# Reading a nanobody interface on thioredoxin

The starting design is a nanobody (VHH) of 121 residues, modelled against a thioredoxin from Pancrustacea. Every structure and every verdict on binding here is computed, and none has been measured.

Target sequence: MGAVRVINDDGQFHGEMSNAGTKLVVVDFTATWCGPCQRIAPVFEQLSVKYLNAVFLKVDVDKYAETAAGQGVSAMPTFIFYRNRTRLGLCQGADPSGLTHVRGFV

Starting nanobody: QVQLVESGGRLVQTGGSLRLSCAASGDTFSINSMGWFRQAPGKEREFVAAIQRRVDFTYYADSVAGRFTISRDNAKNTVALQMNSLKPEDTAIYYCAALLIISDDSPEEYWGQGTQVTVSS

The two are predicted to dock like this:
């Protein structure tokens, strides 16, 4: 089961946030031109199948620039952690150790 | 079709600054974003910076964040890359690129021929 949900419109992003309830939501803000984003993507996918009680989303900032700007994304890749629509934290860059901190937010 | 022409590459000393420019021509209305890539000898081409055409949204590779600034002039169909605090590891051929996003997620990429930046010790 590939549990990462790829966002296909701006409304879907907000809908996913609403539908997550009390689950952790982890959002991968990625871009077509970001090589490091592509290199870390398998790690994000692996986390999505390890933490089944969390929601993992992928947002392409080239397609959904307004959504990314509204969340304050300014570097690639950026991963933002949310619960109850509240931002818990972020990590930037292609360092897999930053993503393993998802356990601390679950 | 889109044509891209870079300018501004040259030799600079460590700690120096340099501004690259890229002019787009042709079907420029279809451009979704423009950006810069670089390739050092023996290395893979890597992303540097990008800017959206229709909104003020920029993003940068971690290695250049805080040192490089991308900007645009839509009236002239140009983008620029201001490179500050240059290091020898910034030495590369810098390529301008344009991204056209097709509605079915099959993006088209257009590339310039590159401009050489050399940062000496």
């Amino acid at each position: 089961m590939g549990a990462v949900r790829v966002i296909n419109d701006d409304g879907q992003f907000h809908g996913e946030m609403s539908n997550a309830g009390t689950k952790l939501v982890v959002v991968d803000f990625t871009a077509t031109w970001c090589g490091p984003c592509q290199r870390i993507a398998p790690v994000f996918e692996q986390l999505s199948v390890k933490y089944l009680n969390a929601v993992f989303l992928k947002v392409d900032v080239d397609k959904y620039a307004e959504t990314a700007a509204g969340q304050g994304v300014s570097a690639m890749p950026t991963f933002i952690f949310y619960r109850n629509r509240t931002r818990l934290g972020l990590c930037q860059g292609a360092d897999p150790s930053g993503l393993t901190h998802v356990r601390g937010f679950v | 079709q889109v044509q891209l022409v870079e300018s501004g590459g040259r030799l600079v000393q460590t700690g120096g600054s340099l501004r690259l420019s890229c002019a787009a021509s042709g079907d420029t209305f279809s451009i979704n974003s423009m950006g810069w890539f670089r390739q050092a000898p023996g290395k893979e081409r890597e992303f540097v910076a990008a800017i959206q055409r229709r909104v003020d949204f920029t993003y940068y590779a971690d290695s250049v964040a805080g040192r490089f600034t991308i900007s645009r002039d839509n009236a002239k169909n140009t983008v620029a890359l201001q490179m500050n605090s240059l290091k020898p590891e910034d030495t590369a051929i810098y390529y301008c690129a344009a991204l056209l996003i097709i509605s079915d997620d099959s993006p088209e990429e257009y590339w310039g021929q590159g401009t050489q930046v050399t940062v000496s010790s």

Residues are numbered sequentially along each chain, not by an antibody scheme.

The nanobody surrounds the target's loop residue W33 with framework F37 and F47, CDR2's A50, and CDR3's A97 and L99, while its E109 adds a hydrogen bond. Target D62 makes hydrogen bonds with binder Q52 and Y59 and, through its backbone, N32. Binder F57 rests on target V61 and the helical A65, A68 and A69, and binder Y60 pairs backbones with target M76.

Each mutant is built on the best design so far, called the incumbent, and compared with it.

## Around the target's W33 and D62

What happens when Y59A shortens a CDR2 tyrosine?

Result: The mutation is predicted to diminish binding. Y59 packs against target A31, V61, D62 and M76 and hydrogen-bonds to D62. Alanine has neither the ring nor the hydroxyl, which may be why the mutant finds no reliable pose.

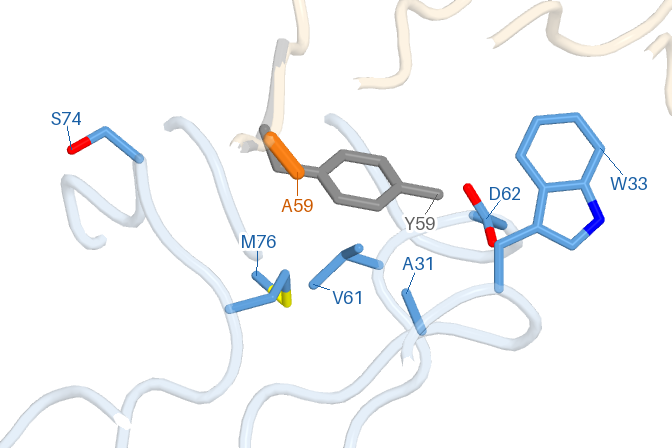
Y59A overlaid on the earlier pose near target V61, D62 and M76, with the old side chain gray, the new one orange and target residues blue. These views use one predicted model apiece and draw its polar contacts as dashes; some don't hold up in repeat predictions, and the text doesn't count them.

How does the design respond to S33G in CDR1 with A50G in CDR2?

Result: This mutant is expected to be a weaker binder. Binder S33 only grazes target W33 and D62, while A50 packs on W33. The model cannot place the mutant with confidence. Glycines remove packing surface and loosen the backbone, and either could matter.

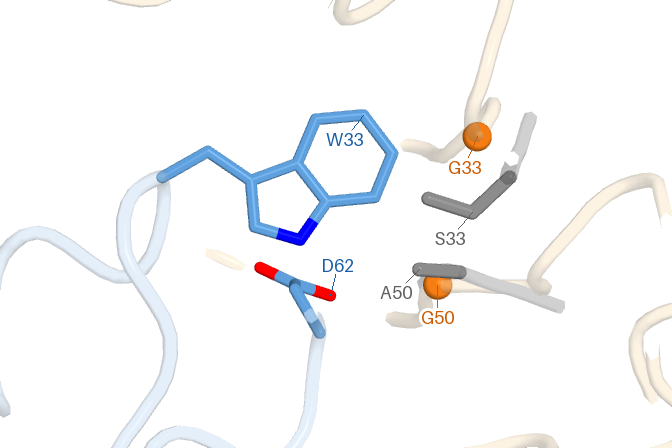
S33G and A50G beside target W33 and D62.

What does Y59I do in CDR2?

Result: The predicted effect is negative, and the pose becomes uncertain. Isoleucine is hydrophobic, but it cannot reproduce tyrosine's flat ring or its hydrogen bond to target D62, a possible handicap in this starting design.

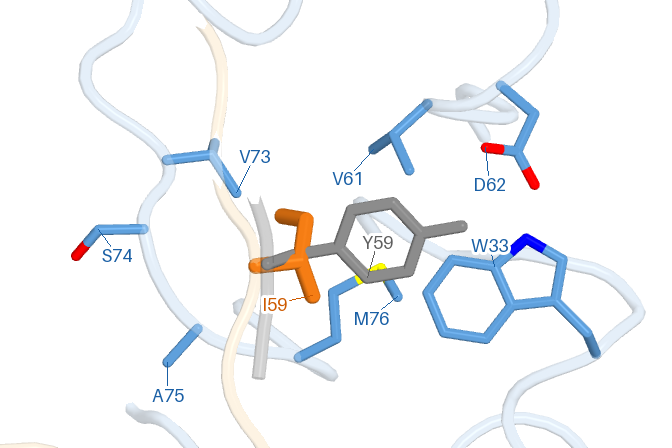
Y59I near target W33, V61, D62 and M76.

What comes of reversing a CDR3 charge with D105R?

Result: Predicted binding is essentially unchanged, so the incumbent stays. Neither aspartate nor arginine keeps a steady contact with the target, which probably explains the indifference.

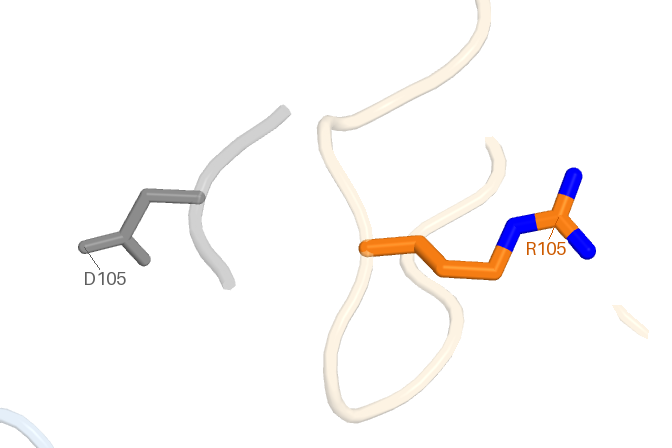
D105R, with the old binder overlaid on the new pose and no target residue close enough to show.

How do A98Q and L99F fare together in CDR3?

Result: The mutant is predicted to bind more weakly. A98 barely reaches target W33, whereas L99 lies against both W33 and D62. No dependable pose emerges, perhaps because one or both larger side chains crowd the tryptophan.

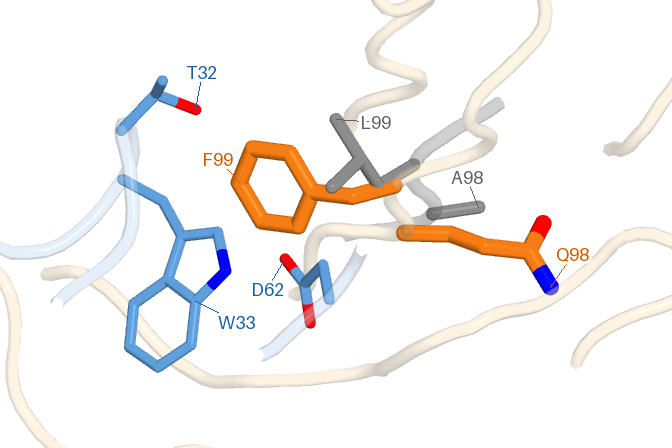
L99F and A98Q near target T32, W33 and D62.

What follows from M34F in CDR1 and Q52G in CDR2?

Result: The pair is predicted to diminish binding and leaves the placement unresolved. Glycine cannot supply Q52's hydrogen bond to target D62 or its packing on A65. Binder M34 only brushes target W33, but a ring there might disturb the nanobody's own core.

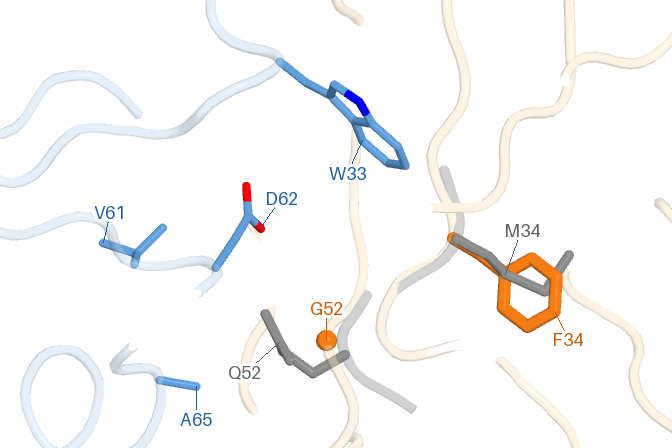
Q52G and M34F overlaid on the earlier pose near target W33, D62 and A65.

What about Y59G in CDR2 with D105Y in CDR3?

Result: A weaker binder is expected, with no trustworthy pose. Y59G removes the side chain that touches target V61, D62 and M76. Since D105 has no steady partner, the glycine is the likelier cause, though it is not tested alone.

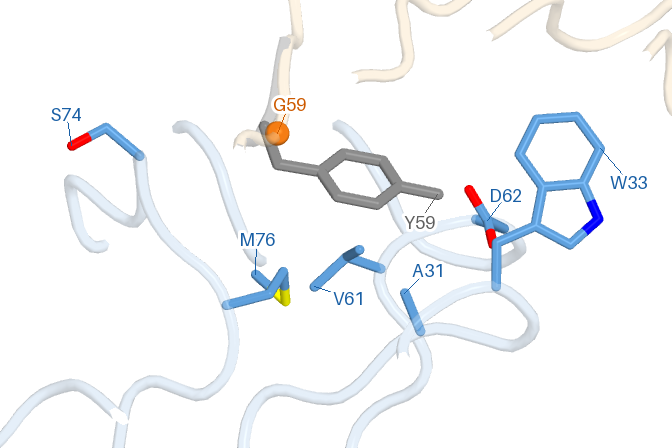
Y59G overlaid on the earlier pose near target V61, D62 and M76.

What if N32F in CDR1 and A50F in CDR2 add aromatic rings?

Result: The predicted effect is negative, and the model settles on no clear arrangement. Phenylalanine cannot make N32's hydrogen bond to the backbone of target D62, and it may be too bulky where A50 meets target W33.

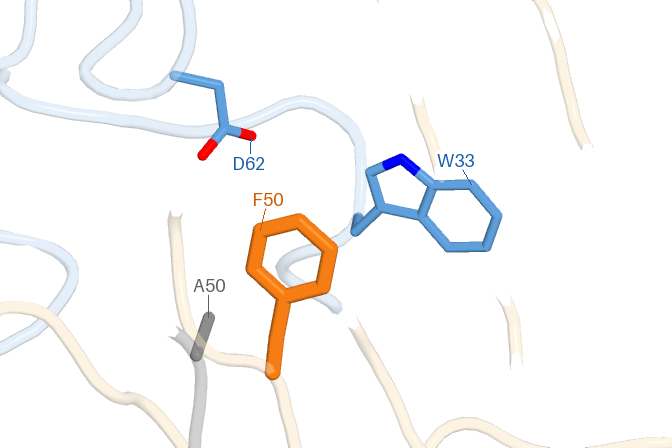
A50F beside target W33 and D62.

How does CDR3 take A97I with L99A?

Result: This mutant is predicted to bind more weakly. Both original residues pack on target W33, and L99 also reaches D62. Enlarging one while shrinking the other gives no convincing pose, suggesting that it matters where the bulk sits.

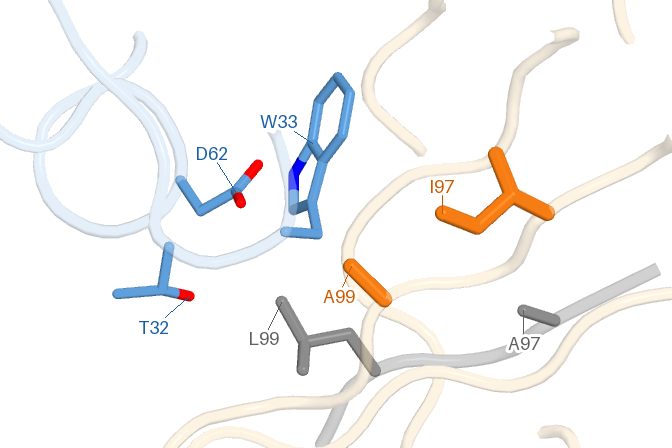
L99A and A97I near target T32, W33 and D62.

## Between the target's helix and its V73–M76 loop

What does F57K do in CDR2?

Result: It is predicted to diminish binding, and the docking is uncertain. F57 covers target V61, A65, A68 and A69, a nonpolar patch that presumably offers lysine's charge no partner.

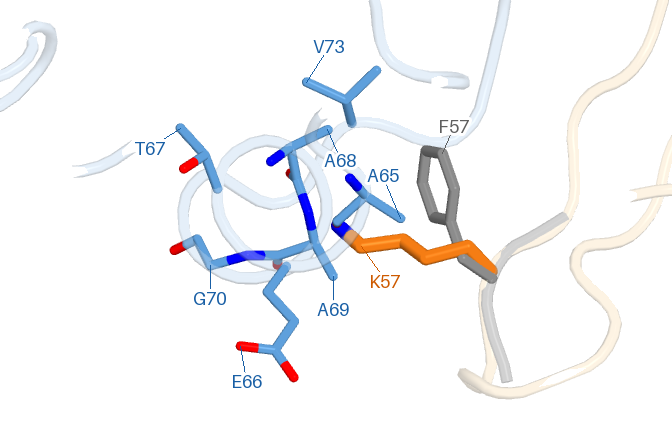
F57K overlaid on the earlier pose near target A65, A68, A69 and V73.

What does F57I do at the same position?

Result: This mutant is expected to be a much stronger binder and becomes the incumbent. Isoleucine keeps target V61, A68 and A69, leaves A65, and reaches V73, S74 and M76. Its compact, branched shape seems to fit between helix and loop better than a ring does. Elsewhere, binder S33 gains a hydrogen bond to target D62, binder Q52 packs on V61, and binder V55 takes over A65.

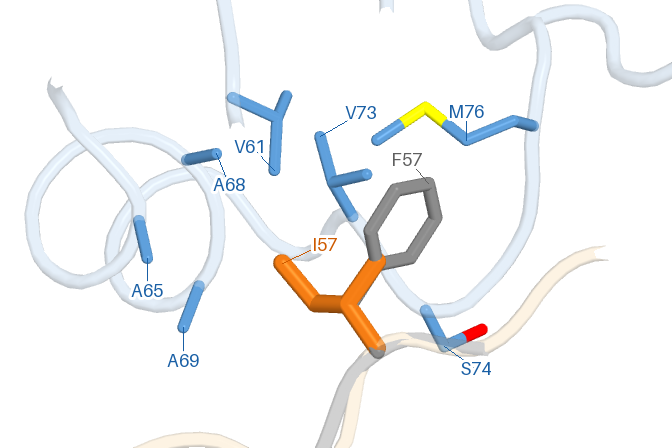
F57I, with the old binder overlaid on the new pose, among target V61, A68, A69, V73 and M76.

## Where the CDRs meet the target

With I57 in place, what comes of Y59L in CDR2 and I101Q in CDR3?

Result: The predicted effect is strongly negative, with no reliable pose. In this incumbent, Y59 packs on target A31, W33, C34 and M76, and I101 lies against target D62 and K63. Leucine's shape may fit poorly, or polar glutamine may be a poor substitute for isoleucine's packing.

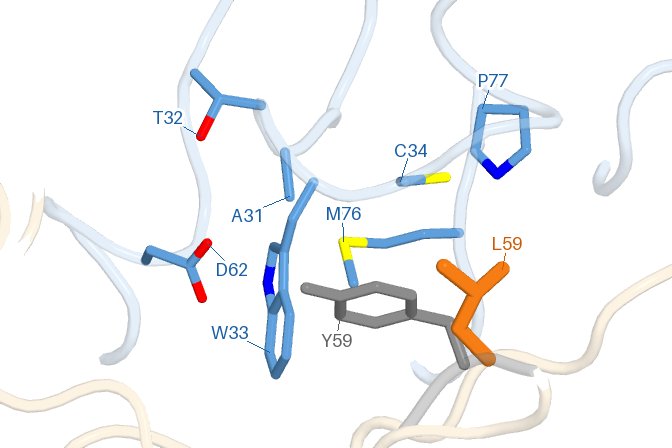
Y59L near target A31, W33, C34 and M76.

How do N32D in CDR1 and I57L in CDR2 compare with the incumbent?

Result: The mutant is predicted to bind more weakly. Aspartate loses N32's hydrogen bond to the backbone of target D62 and brings like charges close together. Leucine keeps the target's loop and adds A75, but lets go of the helical A68 and A69. Binder Q52 also loses target V61, V55 loses target E66, and T58 loses its backbone bond with target S74. Either mutation could be responsible.

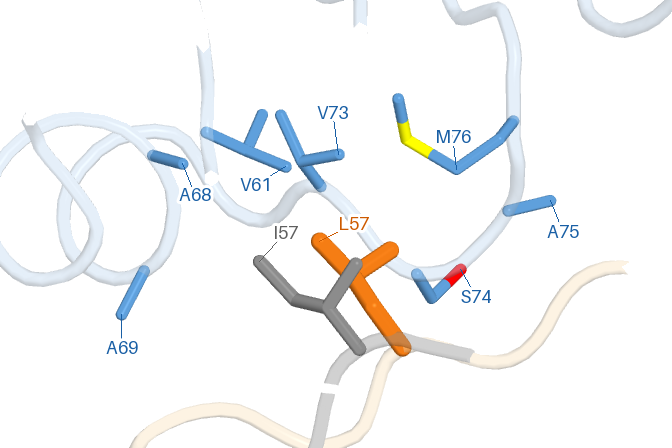
I57L among target V61, A68, A69, V73 and M76.

What happens with T58V in CDR2 and L99W in CDR3?

Result: A much weaker binder is expected, and its placement is unclear. T58 bonds to target S74 through its backbone, which valine could in principle still do. That points tentatively to tryptophan overfilling L99's space against target W33 and D62.

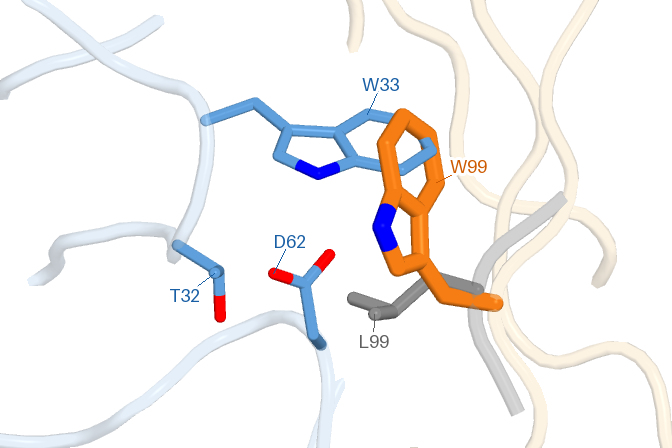
L99W overlaid on the earlier pose near target T32, W33 and D62.

What is the effect of two prolines, R54P in CDR2 and L99P in CDR3?

Result: They are predicted to diminish binding sharply, leaving no credible pose. R54 hardly touches target E66, but L99 packs on target W33 and D62. Proline restricts the backbone and lacks an amide hydrogen, so either loop may be distorted.

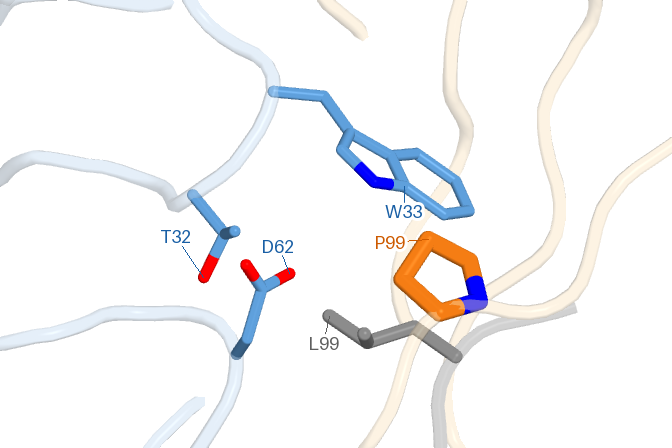
L99P overlaid on the earlier pose near target T32, W33 and D62.

How does Y59A in CDR2 fare on this incumbent, paired with P107E in CDR3?

Result: The pair is predicted to boost binding and is carried forward. A59 keeps target C34 and M76 while giving up A31 and W33. Binder F47 gains target C34 and P36, and I57 gains target A75, although A50 leaves target W33 and D105 loses a salt bridge with target K63. Position 107 has no steady contact before or after.

Y59A alone is predicted to weaken the starting design, so context matters. With I57 present, the tyrosine no longer hydrogen-bonds to target D62, and removing it may let the surfaces settle closer. A contribution from P107E cannot be excluded.

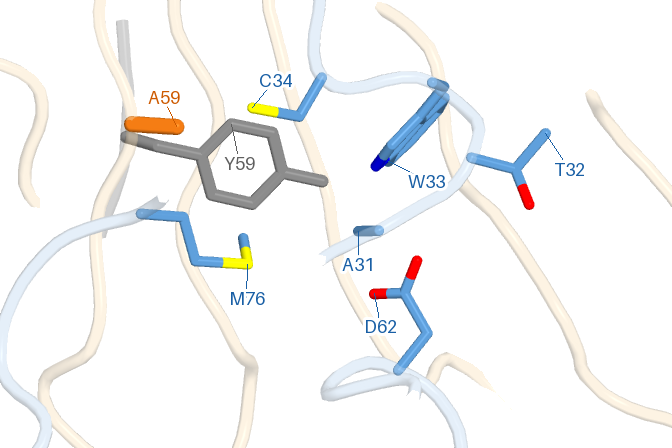
Y59A near target A31, W33, C34 and M76.

## CDR2 and the outer part of CDR3

What if I57F now restores the original CDR2 ring?

Result: The mutant is predicted to bind far more weakly and has no dependable pose. I57 touches target V61, A68, A69 and the whole V73–M76 stretch. This single reversal supports the inference that the site prefers isoleucine's shape to a larger ring.

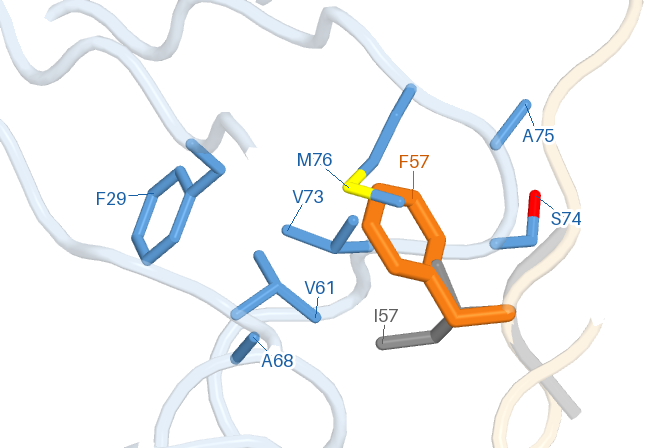
I57F overlaid on the earlier pose near target V61, A68, V73 and M76.

What do T58H in CDR2 and L100R in CDR3 bring?

Result: The predicted effect is positive, making this the new incumbent. H58 preserves threonine's backbone bonds with target S74 and M76, adds a side-chain hydrogen bond to the S74 backbone, and packs on target A75. Position 100 makes no steady contact either way, so histidine is the more plausible contributor, though it is not tested alone.

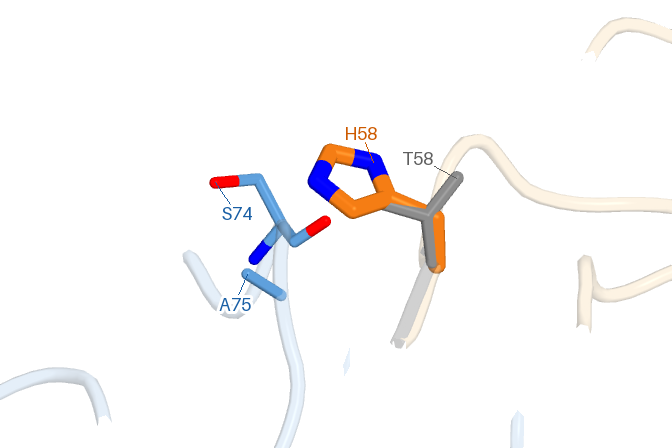
T58H beside target S74 and A75.

What follows from Q52N in CDR2 with E108Y in CDR3?

Result: This mutant is expected to be a weaker binder. Q52 packs on target V61 and hydrogen-bonds to D62, but asparagine, one carbon shorter, only skims them. Position 108 stays without a steady partner. Binder V55 loses target E66, I57 loses target A69, and D104 loses its backbone bond to target K63. New salt bridges, from binder R54 to target E66 and binder E107 to target K63, apparently do not compensate.

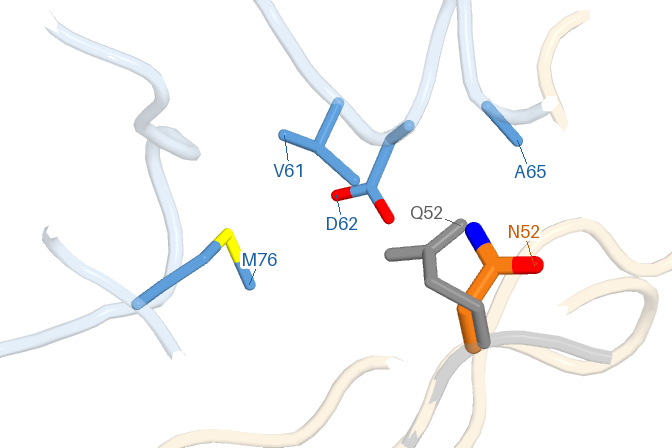
Q52N near target V61, D62 and A65.

## What this thioredoxin wants

The best design carries F57I, T58H, Y59A, L100R and P107E. It has a confidently modelled interface and is predicted to bind far more tightly than the start.

Final nanobody: QVQLVESGGRLVQTGGSLRLSCAASGDTFSINSMGWFRQAPGKEREFVAAIQRRVDIHAYADSVAGRFTISRDNAKNTVALQMNSLKPEDTAIYYCAALRIISDDSEEEYWGQGTQVTVSS

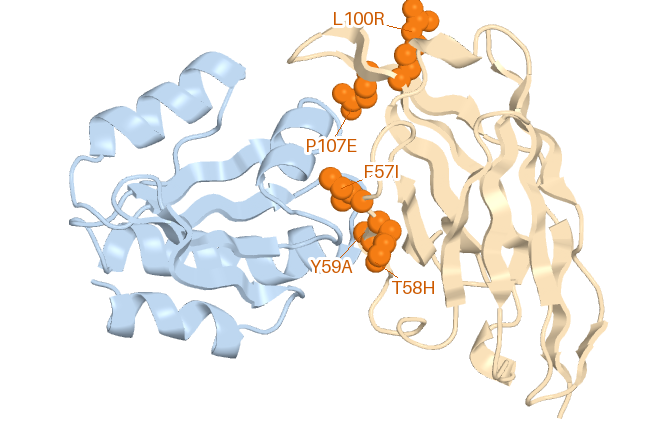
The final complex, with the target pale blue, the binder pale orange and side chains that differ from the start as orange spheres.

The predictions favor a compact hydrophobic side chain between the target's helix and its V73–M76 loop, with isoleucine the best tried at binder position 57. They favor backbone pairing with that loop at position 58, where histidine adds contacts. Alanine at 59 is favored only as tested alongside I57 and E107.

Around target W33, the favored design keeps aromatic F37 and F47, small A97 and aliphatic L99. At target D62, it keeps the neutral hydrogen-bonding side chains of N32, S33 and Q52, with I101 packing nearby. The binder's own D62 forms a salt bridge with target R39.

The predictions argue against lysine or phenylalanine at 57. They also caution against replacing L99, shortening Q52 or putting an acid at 32, although those mutations appear only in pairs. Overall, they favor close fit and well-placed hydrogen bonds over extra salt bridges at the rim.